Engineer: The target is peptide methionine sulfoxide reductase MsrB: MKGYKIGRFTGVLGLILAFSFQSCAQQNSSSENKKSLKDRTFEVKKTEAEWKEILSPLEFKVLREAGTERAFTGKYNDFKKDGVFVCNGCKTELFSSETKYESGTGWPSFYKPLHDENVLEVKDRSLGMVRTEVVCASCGGHLGHVFEDGPKPTGLRYCLNSAALDFKENKD
The starting minibinder is: EEPLSPEEAERLRERFRAQLERLLARAEKNGNEEAIEAVQKALQRIDDPSFDDPEQLLALAEEAYRFFI

Backbone model:
């Protein structure tokens, strides 16, 4: 009864270790934790150089570097025409003039997007508080932030940089 | 480089004060303690007559505005 007990255990352990080592090398297919705003695939992709060719320095600082234009200086802060605000980088439709209102903050403000799917909302922990960053879903351009201190019906304030926006006037 | 006239400086102070007072009310309604503190500091410094340079007045206000964008 001495020989068969030892040989069985040794053979089984050797085989399992070989397969286990190969399995540990494979981890790439379910890396949801690698999805960040920077790793997200956007429909509109350009190099930094390509963006700089089409954007002014201020527009680039805002859209691509998440900068903020100076309060009360943006062309859409006091703007009253009827139409659609689009991403200045990729021209995706983002906000309607119908939801634009005077917030008194020095930046153009809206109480909801035109198409919810055209904006992304991402946690931002800068400035010692939690804010929600708003970005263009098509190109990833920084637009501004959304706050819960807005008017009815939504209670929301989408506070955006004019430099991130372009305007298409209604023809009707 | 060119200082504002006393009248121009006072108009700037009045504008920034009114803006900051609206933002204080908003921050208080929301219970945002850090924004309240920032706005209160800016209001106190805006009313200090030793700050009459327009760039300095704007910089004081912008420290508070940053919490609202």
């Amino acid at each position: 009864m001495k020989g068969y007990k030892i040989g069985r255990f040794t053979g089984v352990l050797g085989l399992i270790l070989a397969f286990s080592f190969q399995s540990c090398a494979q981890q790439n297919s379910s890396s949801e934790n690698k999805k960040s705003l920077k790793d997200r695939t956007f429909e509109v992709k350009k190099t930094e150089a390509e963006w700089k060719e089409i954007l002014s320095p201020l527009e680039f600082k805002v859209l691509r570097e998440a900068g903020t234009e100076r309060a009360f200086t943006g062309k859409y802060n006091d703007f009253k025409k009827d139409g659609v605000f689009v991403c200045n980088g990729c021209k995706t439709e983002l906000f309607s003039s119908e939801t634009k209102y005077e917030s008194g903050t020095g930046w153009p403000s809206f109480y909801k997007p035109l198409h919810d799917e055209n904006v992304l909302e991402v946690k931002d922990r800068s400035l010692g508080m939690v804010r929600t960053e708003v970005v263009c879903a098509s190109c990833g351009g920084h637009l501004g932030h959304v706050f819960e201190d807005g008017p009815k019906p939504t209670g929301l304030r989408y506070c955006l940089n004019s430099a991130a926006l372009d305007f298409k006037e209604n023809k009707d | 480089e060119e200082p504002l006239s006393p009248e121009e400086a006072e108009r700037l102070r009045e504008r920034f004060r009114a803006q900051l007072e609206r933002l204080l009310a908003r921050a208080e309604k929301n219970g945002n303690e850090e924004a309240i503190e920032a706005v209160q500091k800016a209001l106190q410094r805006i009313d200090d007559p030793s700050f009459d340079d327009p760039e300095q007045l704007l910089a004081l206000a912008e420290e508070a505005y940053r919490f609202f964008i």
Where do they meet?

Analyst: The binder's helices 1 and 3 and its tail lie against target loops bearing Arg70, Phe72, Thr105, Trp107 and Asp149, and strands bearing Arg131, His145 and Arg157. Every structure and outcome here is computed, not measured.

Engineer: In the first round, does L58W reduce affinity for the target?

Analyst: No, it is predicted to raise it, and this becomes the parent sequence. Leu58 on helix 3 touches only the target's Arg70, whereas the broad indole also covers Ala71, Phe72 and Thr73, probably burying more surface. The binder's Glu55 also gains a salt bridge to Arg70.

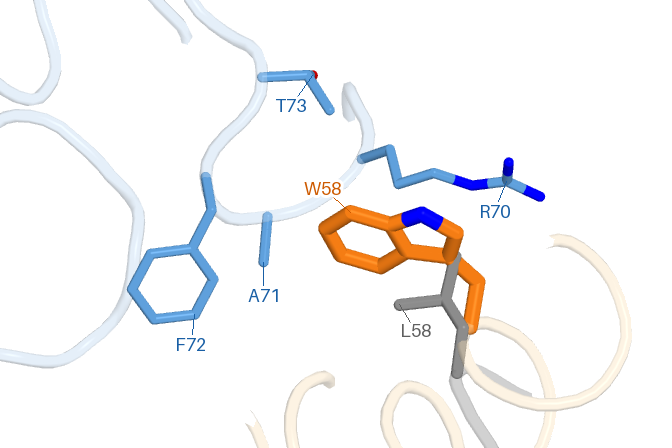
L58W beside target Arg70, Ala71, Phe72 and Thr73, with the old side chain gray, the new one orange and the target blue. These views use one predicted model apiece and draw its polar contacts as dashes; some don't hold up in repeat predictions, and the text doesn't count them.

Engineer: What do R66Y and I69G together do to complex formation?

Analyst: It is predicted to be about unaffected, so neither is kept. Arg66 grazes the target's Met129 and Arg131; tyrosine packs against both and Leu127. Glycine keeps the tail's backbone hydrogen bonds but gives up Ile69's packing on target Thr68, Trp107 and Cys159. Gain and loss may cancel.

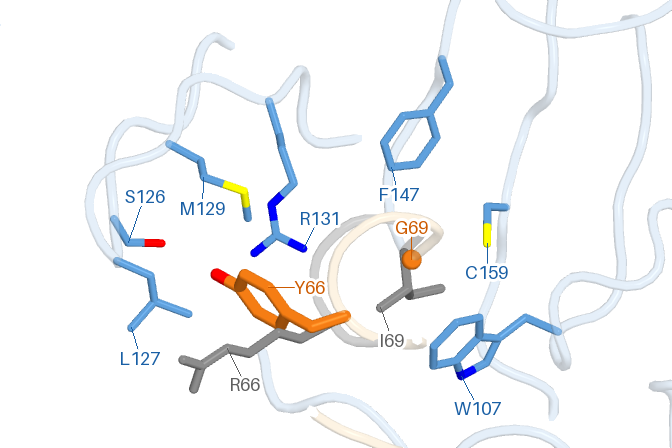
R66Y and I69G with target Trp107, Leu127, Met129, Arg131 and Cys159.

Engineer: How would you describe the impact of F67L?

Analyst: Negligible, by prediction, and the parent sequence stays. Either hydrophobic side chain rests on the target's Met129, though binder Glu62 loses its salt bridge to target Arg70.

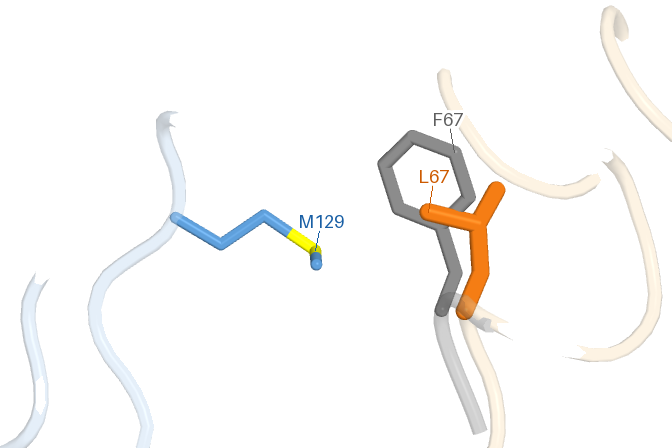
F67L beside target Met129.

Engineer: Would binding be better or worse after Y65I?

Analyst: Worse, the prediction says, so it is dropped. Tyr65 on helix 3 lies against the target's Ala71, Phe72 and Trp107. With isoleucine no reliable pose emerges; a branched side chain may fit that aromatic patch poorly.

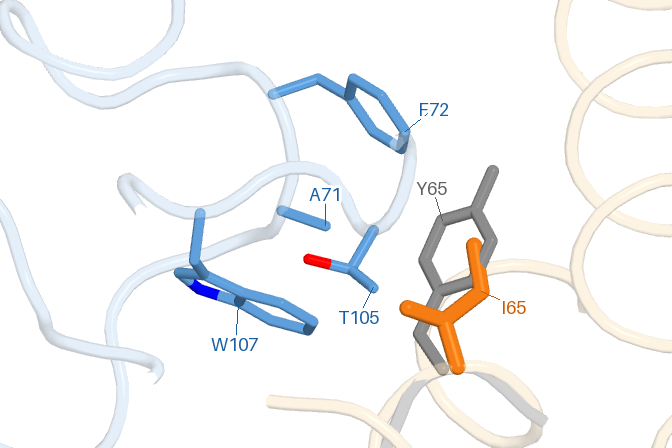
Y65I laid onto the earlier pose, near target Ala71, Phe72 and Trp107.

Engineer: Does Y65K make a better or a worse binder?

Analyst: A worse one is predicted, and it is set aside. The pose is again uncertain, perhaps because a charge replaces the ring on a largely nonpolar patch.

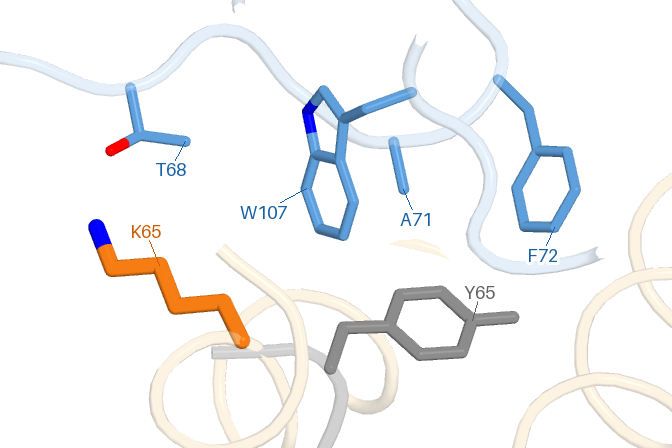
Y65K with target Thr68, Ala71, Phe72 and Trp107.

Engineer: Do E55V and F67N reduce affinity?

Analyst: Yes, predicted affinity falls sharply, and both are discarded. Valine cannot keep Glu55's salt bridge to target Arg70, and polar asparagine seems a poor partner for target Met129. Without a dependable pose, either could be responsible.

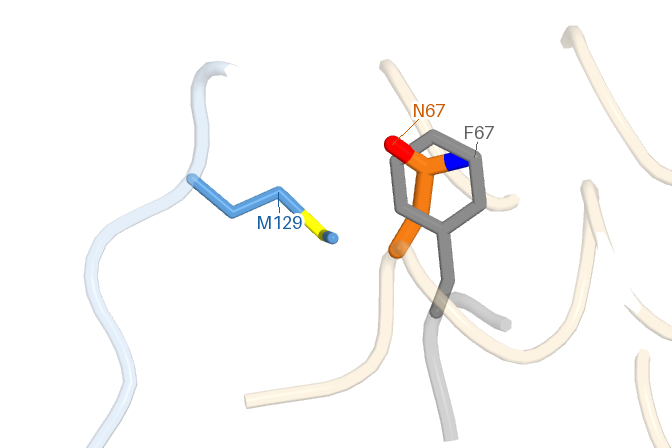
F67N laid onto the earlier pose, beside target Met129.

Engineer: What is the outlook for complex formation with R22H?

Analyst: It is predicted to be strongly favoured, and His22 joins the parent sequence. Arg22 on helix 1 has no lasting contact. Histidine packs on the target's Gly104 and hydrogen-bonds to the Ser103 backbone, which binder Arg26 releases. A compact polar ring seems to suit this exposed backbone.

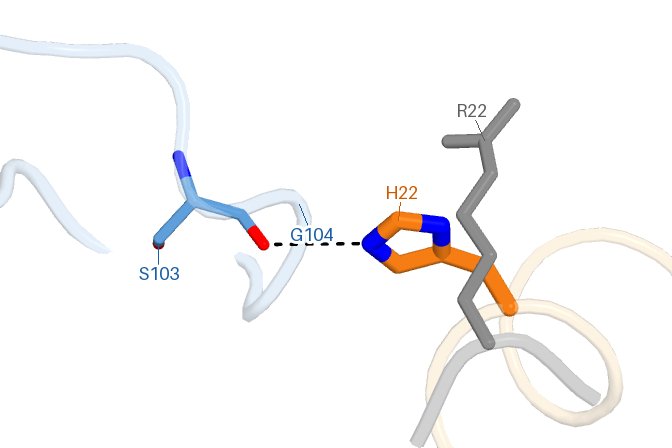
R22H beside target Ser103 and Gly104.

Engineer: What impact do L23I and F67H have?

Analyst: Very negative, most likely, so neither stays. Leu23 packs on the target's Thr105 and Phe67 on its Met129. The substitutions alter the shape of one contact and the polarity of the other, and no trustworthy pose remains to separate their effects.

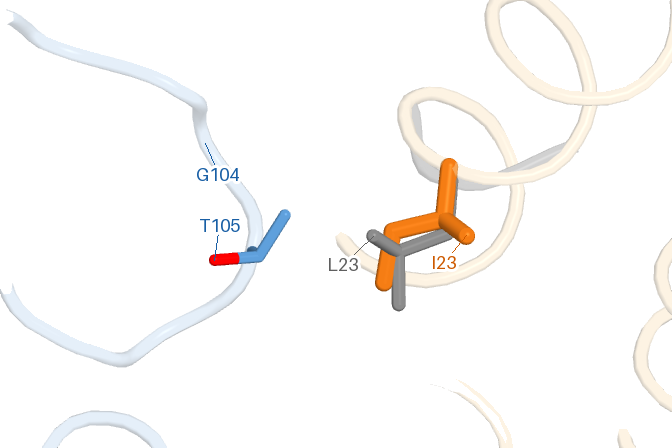
L23I laid onto the earlier pose, near target Gly104 and Thr105.

Engineer: Better or worse after L23F and E62Q?

Analyst: Much worse in the prediction, and both are dropped. The pose is unresolved. Phenylalanine may crowd the target's Thr105, while neutral glutamine cannot keep Glu62's salt bridge to target Arg70.

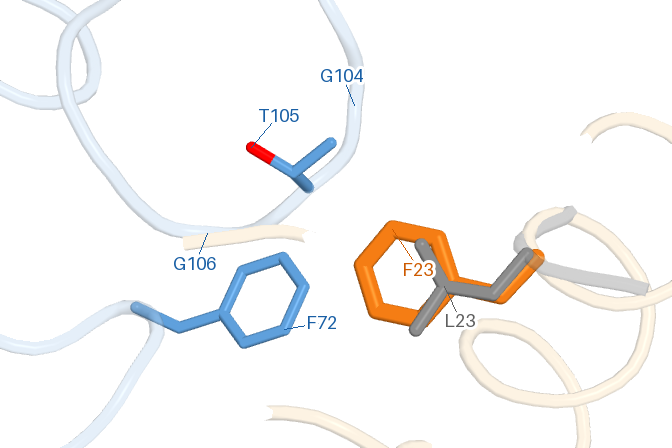
L23F laid onto the earlier pose, near target Phe72, Gly104, Thr105 and Gly106.

Engineer: What kind of binder do Q19Y and Y65L make?

Analyst: A worse one, as modelled, so the parent sequence stands. Tyr19 keeps Gln19's contact with target Phe72 and adds packing and a hydrogen bond at Thr105. But Leu65 retains only target Trp107, the pose shifts, and binder Glu62 leaves target Arg70. Those losses may outweigh the gains.

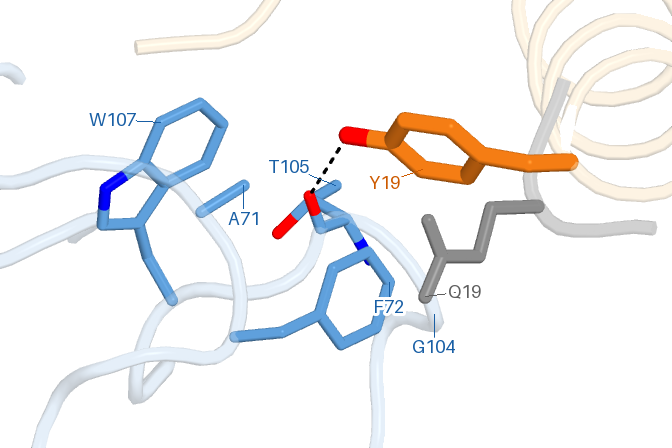
Q19Y with target Phe72, Gly104, Thr105 and Trp107.

Engineer: Do N30L and I69Y reduce affinity?

Analyst: Yes, a large drop is predicted, and neither is kept. Asn30 lies against the target's Asp149, an unlikely partner for leucine, and tyrosine may overfill Ile69's place among target Thr68, Trp107 and Cys159. No firm pose is available to check either idea.

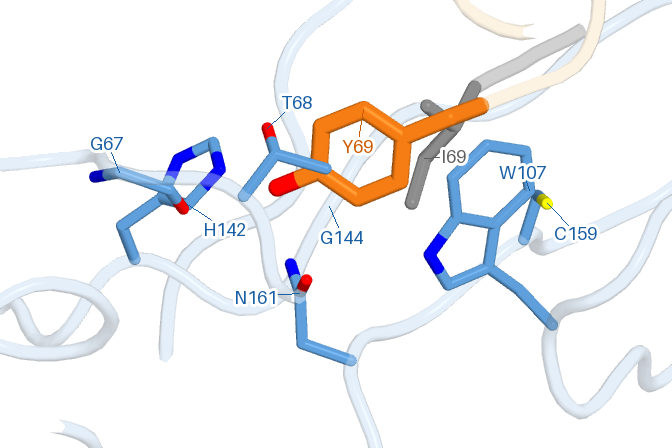
I69Y laid onto the earlier pose, among target Thr68, Trp107, His142 and Cys159.

Engineer: How does complex formation fare with L23I and N30Q?

Analyst: It is predicted to be strongly disfavoured, with no credible pose, so both go. Isoleucine branches close to the backbone and may sit badly on target Thr105, while glutamine lengthens the amide facing target Asp149. Both pairs containing L23I fare poorly, which is suggestive but does not isolate it.

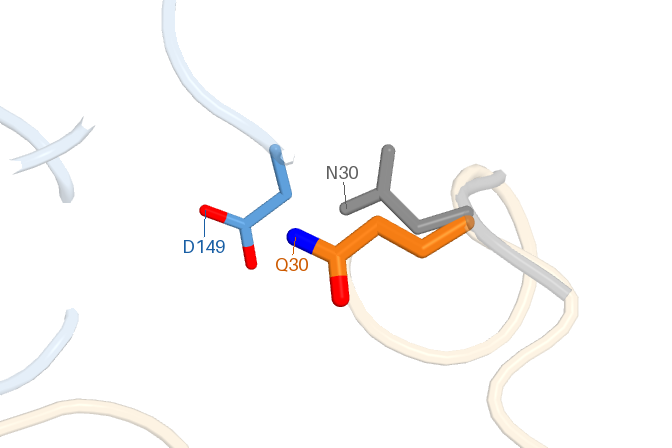
N30Q laid onto the earlier pose, beside target Asp149.

Engineer: And the impact of E55F with Y65F?

Analyst: Strongly negative, by prediction; both are rejected. Phe65 keeps the tyrosine's packing partners, but Phe55 finds no steady contact. The pose shifts, and the target's Arg70 loses its salt bridges from binder positions 55 and 62, a plausible cause.

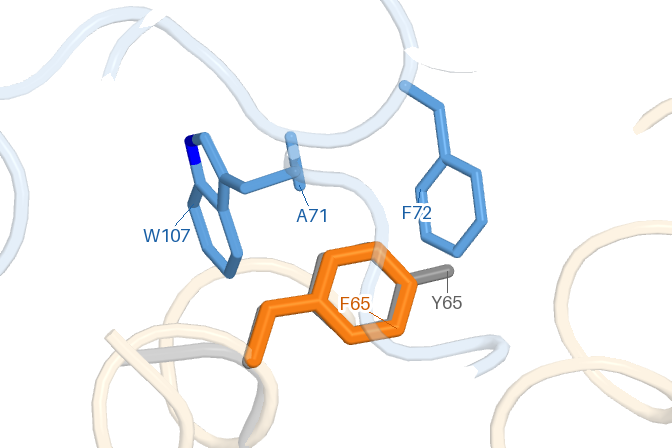
Y65F with target Ala71, Phe72 and Trp107, the old binder laid onto the new pose.

Engineer: Would it bind better or worse with R26M and Y65A?

Analyst: Neither; predicted binding is similar, and the parent sequence holds. Arg26 on helix 1 forms a salt bridge with target Asp149 but sits near the like-charged Arg157. Methionine packs on both, plus Ser103 and Thr105. Ala65 touches only target Trp107, yet binder Arg15 and Phe16 now reach target Phe72. That may compensate, so the ring at 65 is not indispensable.

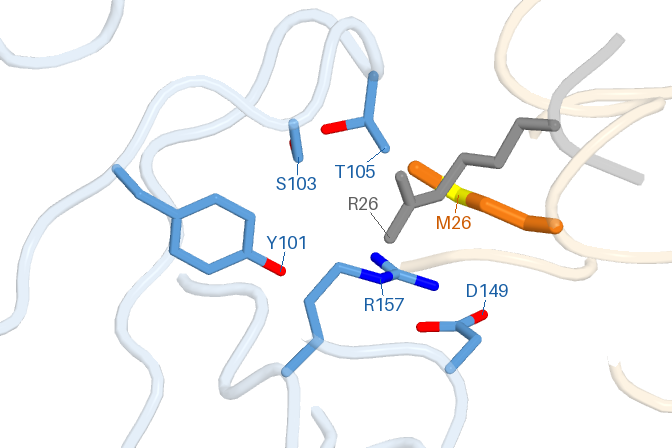
R26M with target Ser103, Thr105, Asp149 and Arg157.

Engineer: Do R26M and F67L give a better or a worse binder?

Analyst: A better one is predicted, and both enter the parent sequence. Met26 packs on the target's Thr105, Asp149 and Arg157, and Leu67 keeps the contact with its Met129, although binder Glu62 leaves target Arg70. F67L alone was neutral in an earlier background, so relief of the arginine repulsion is the likelier explanation.

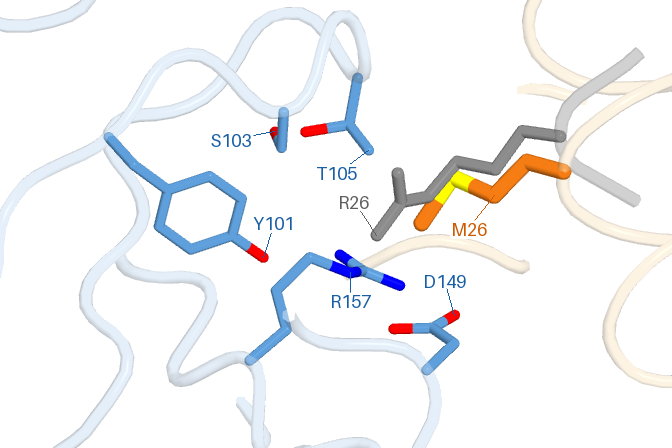
R26M with target Tyr101, Thr105, Asp149 and Arg157.

Engineer: Do Q19V and R66I reduce affinity?

Analyst: No, they are predicted to raise it, and both are carried forward. Val19 offers a nonpolar surface where Gln19 met target Phe72. Arg66 only brushes target Leu127 and Arg131, whereas isoleucine packs on target Thr68. Binder Glu62 regains its salt bridge, though Met26 and Phe68 each lose a packing contact. The credit cannot be divided.

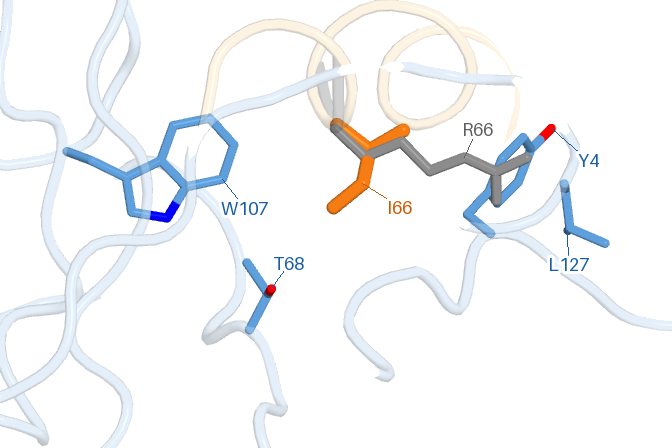
R66I with target Thr68, Trp107 and Leu127.

Engineer: What does N30K do to complex formation?

Analyst: Little change is predicted, so Asn30 stays. Lysine still packs on the target's Asp149 and adds a hydrogen bond to the Glu148 backbone as the pose shifts. The contacts do not explain why this brings no gain.

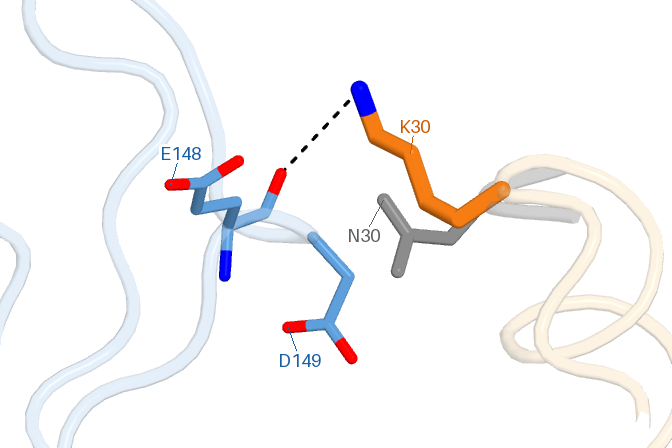
N30K beside target Glu148 and Asp149.

Engineer: Which design comes out best overall?

Analyst: The one carrying Q19V, R22H, R26M, L58W, R66I and F67L, which has a confidently modelled interface and is predicted to bind far better than the start: EEPLSPEEAERLRERFRAVLEHLLAMAEKNGNEEAIEAVQKALQRIDDPSFDDPEQLWALAEEAYILFI

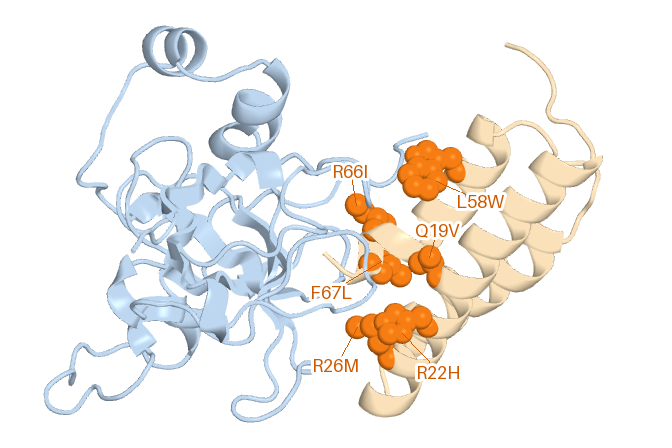
The final complex, with the target pale blue, the binder pale orange and side chains that differ from the start as orange spheres.

Engineer: So what does this target want from a binder?

Analyst: On helix 1, the predictions favor a compact polar ring, His22, at the target's Ser103 and Gly104, with uncharged packing around it: Val19 on Phe72, Leu23 on Thr105, Met26 by Arg157 and Asn30 on Asp149. On helix 3, they favor the acidic Glu55 and Glu62 and the broad Trp58 around target Arg70, Tyr65 on the Phe72 and Trp107 patch, and hydrophobic residues at 66 and 67. At the binder's end, Ile69 packs on target Trp107 and Cys159, while the backbone of residues 68 and 69 bonds to target Arg157, Arg131 and His145.

They disfavor isoleucine or lysine at 65. Less certainly, since these come from paired substitutions, they argue against removing either acid, replacing Leu23, making 67 polar, enlarging 69 or keeping a positive charge at 26.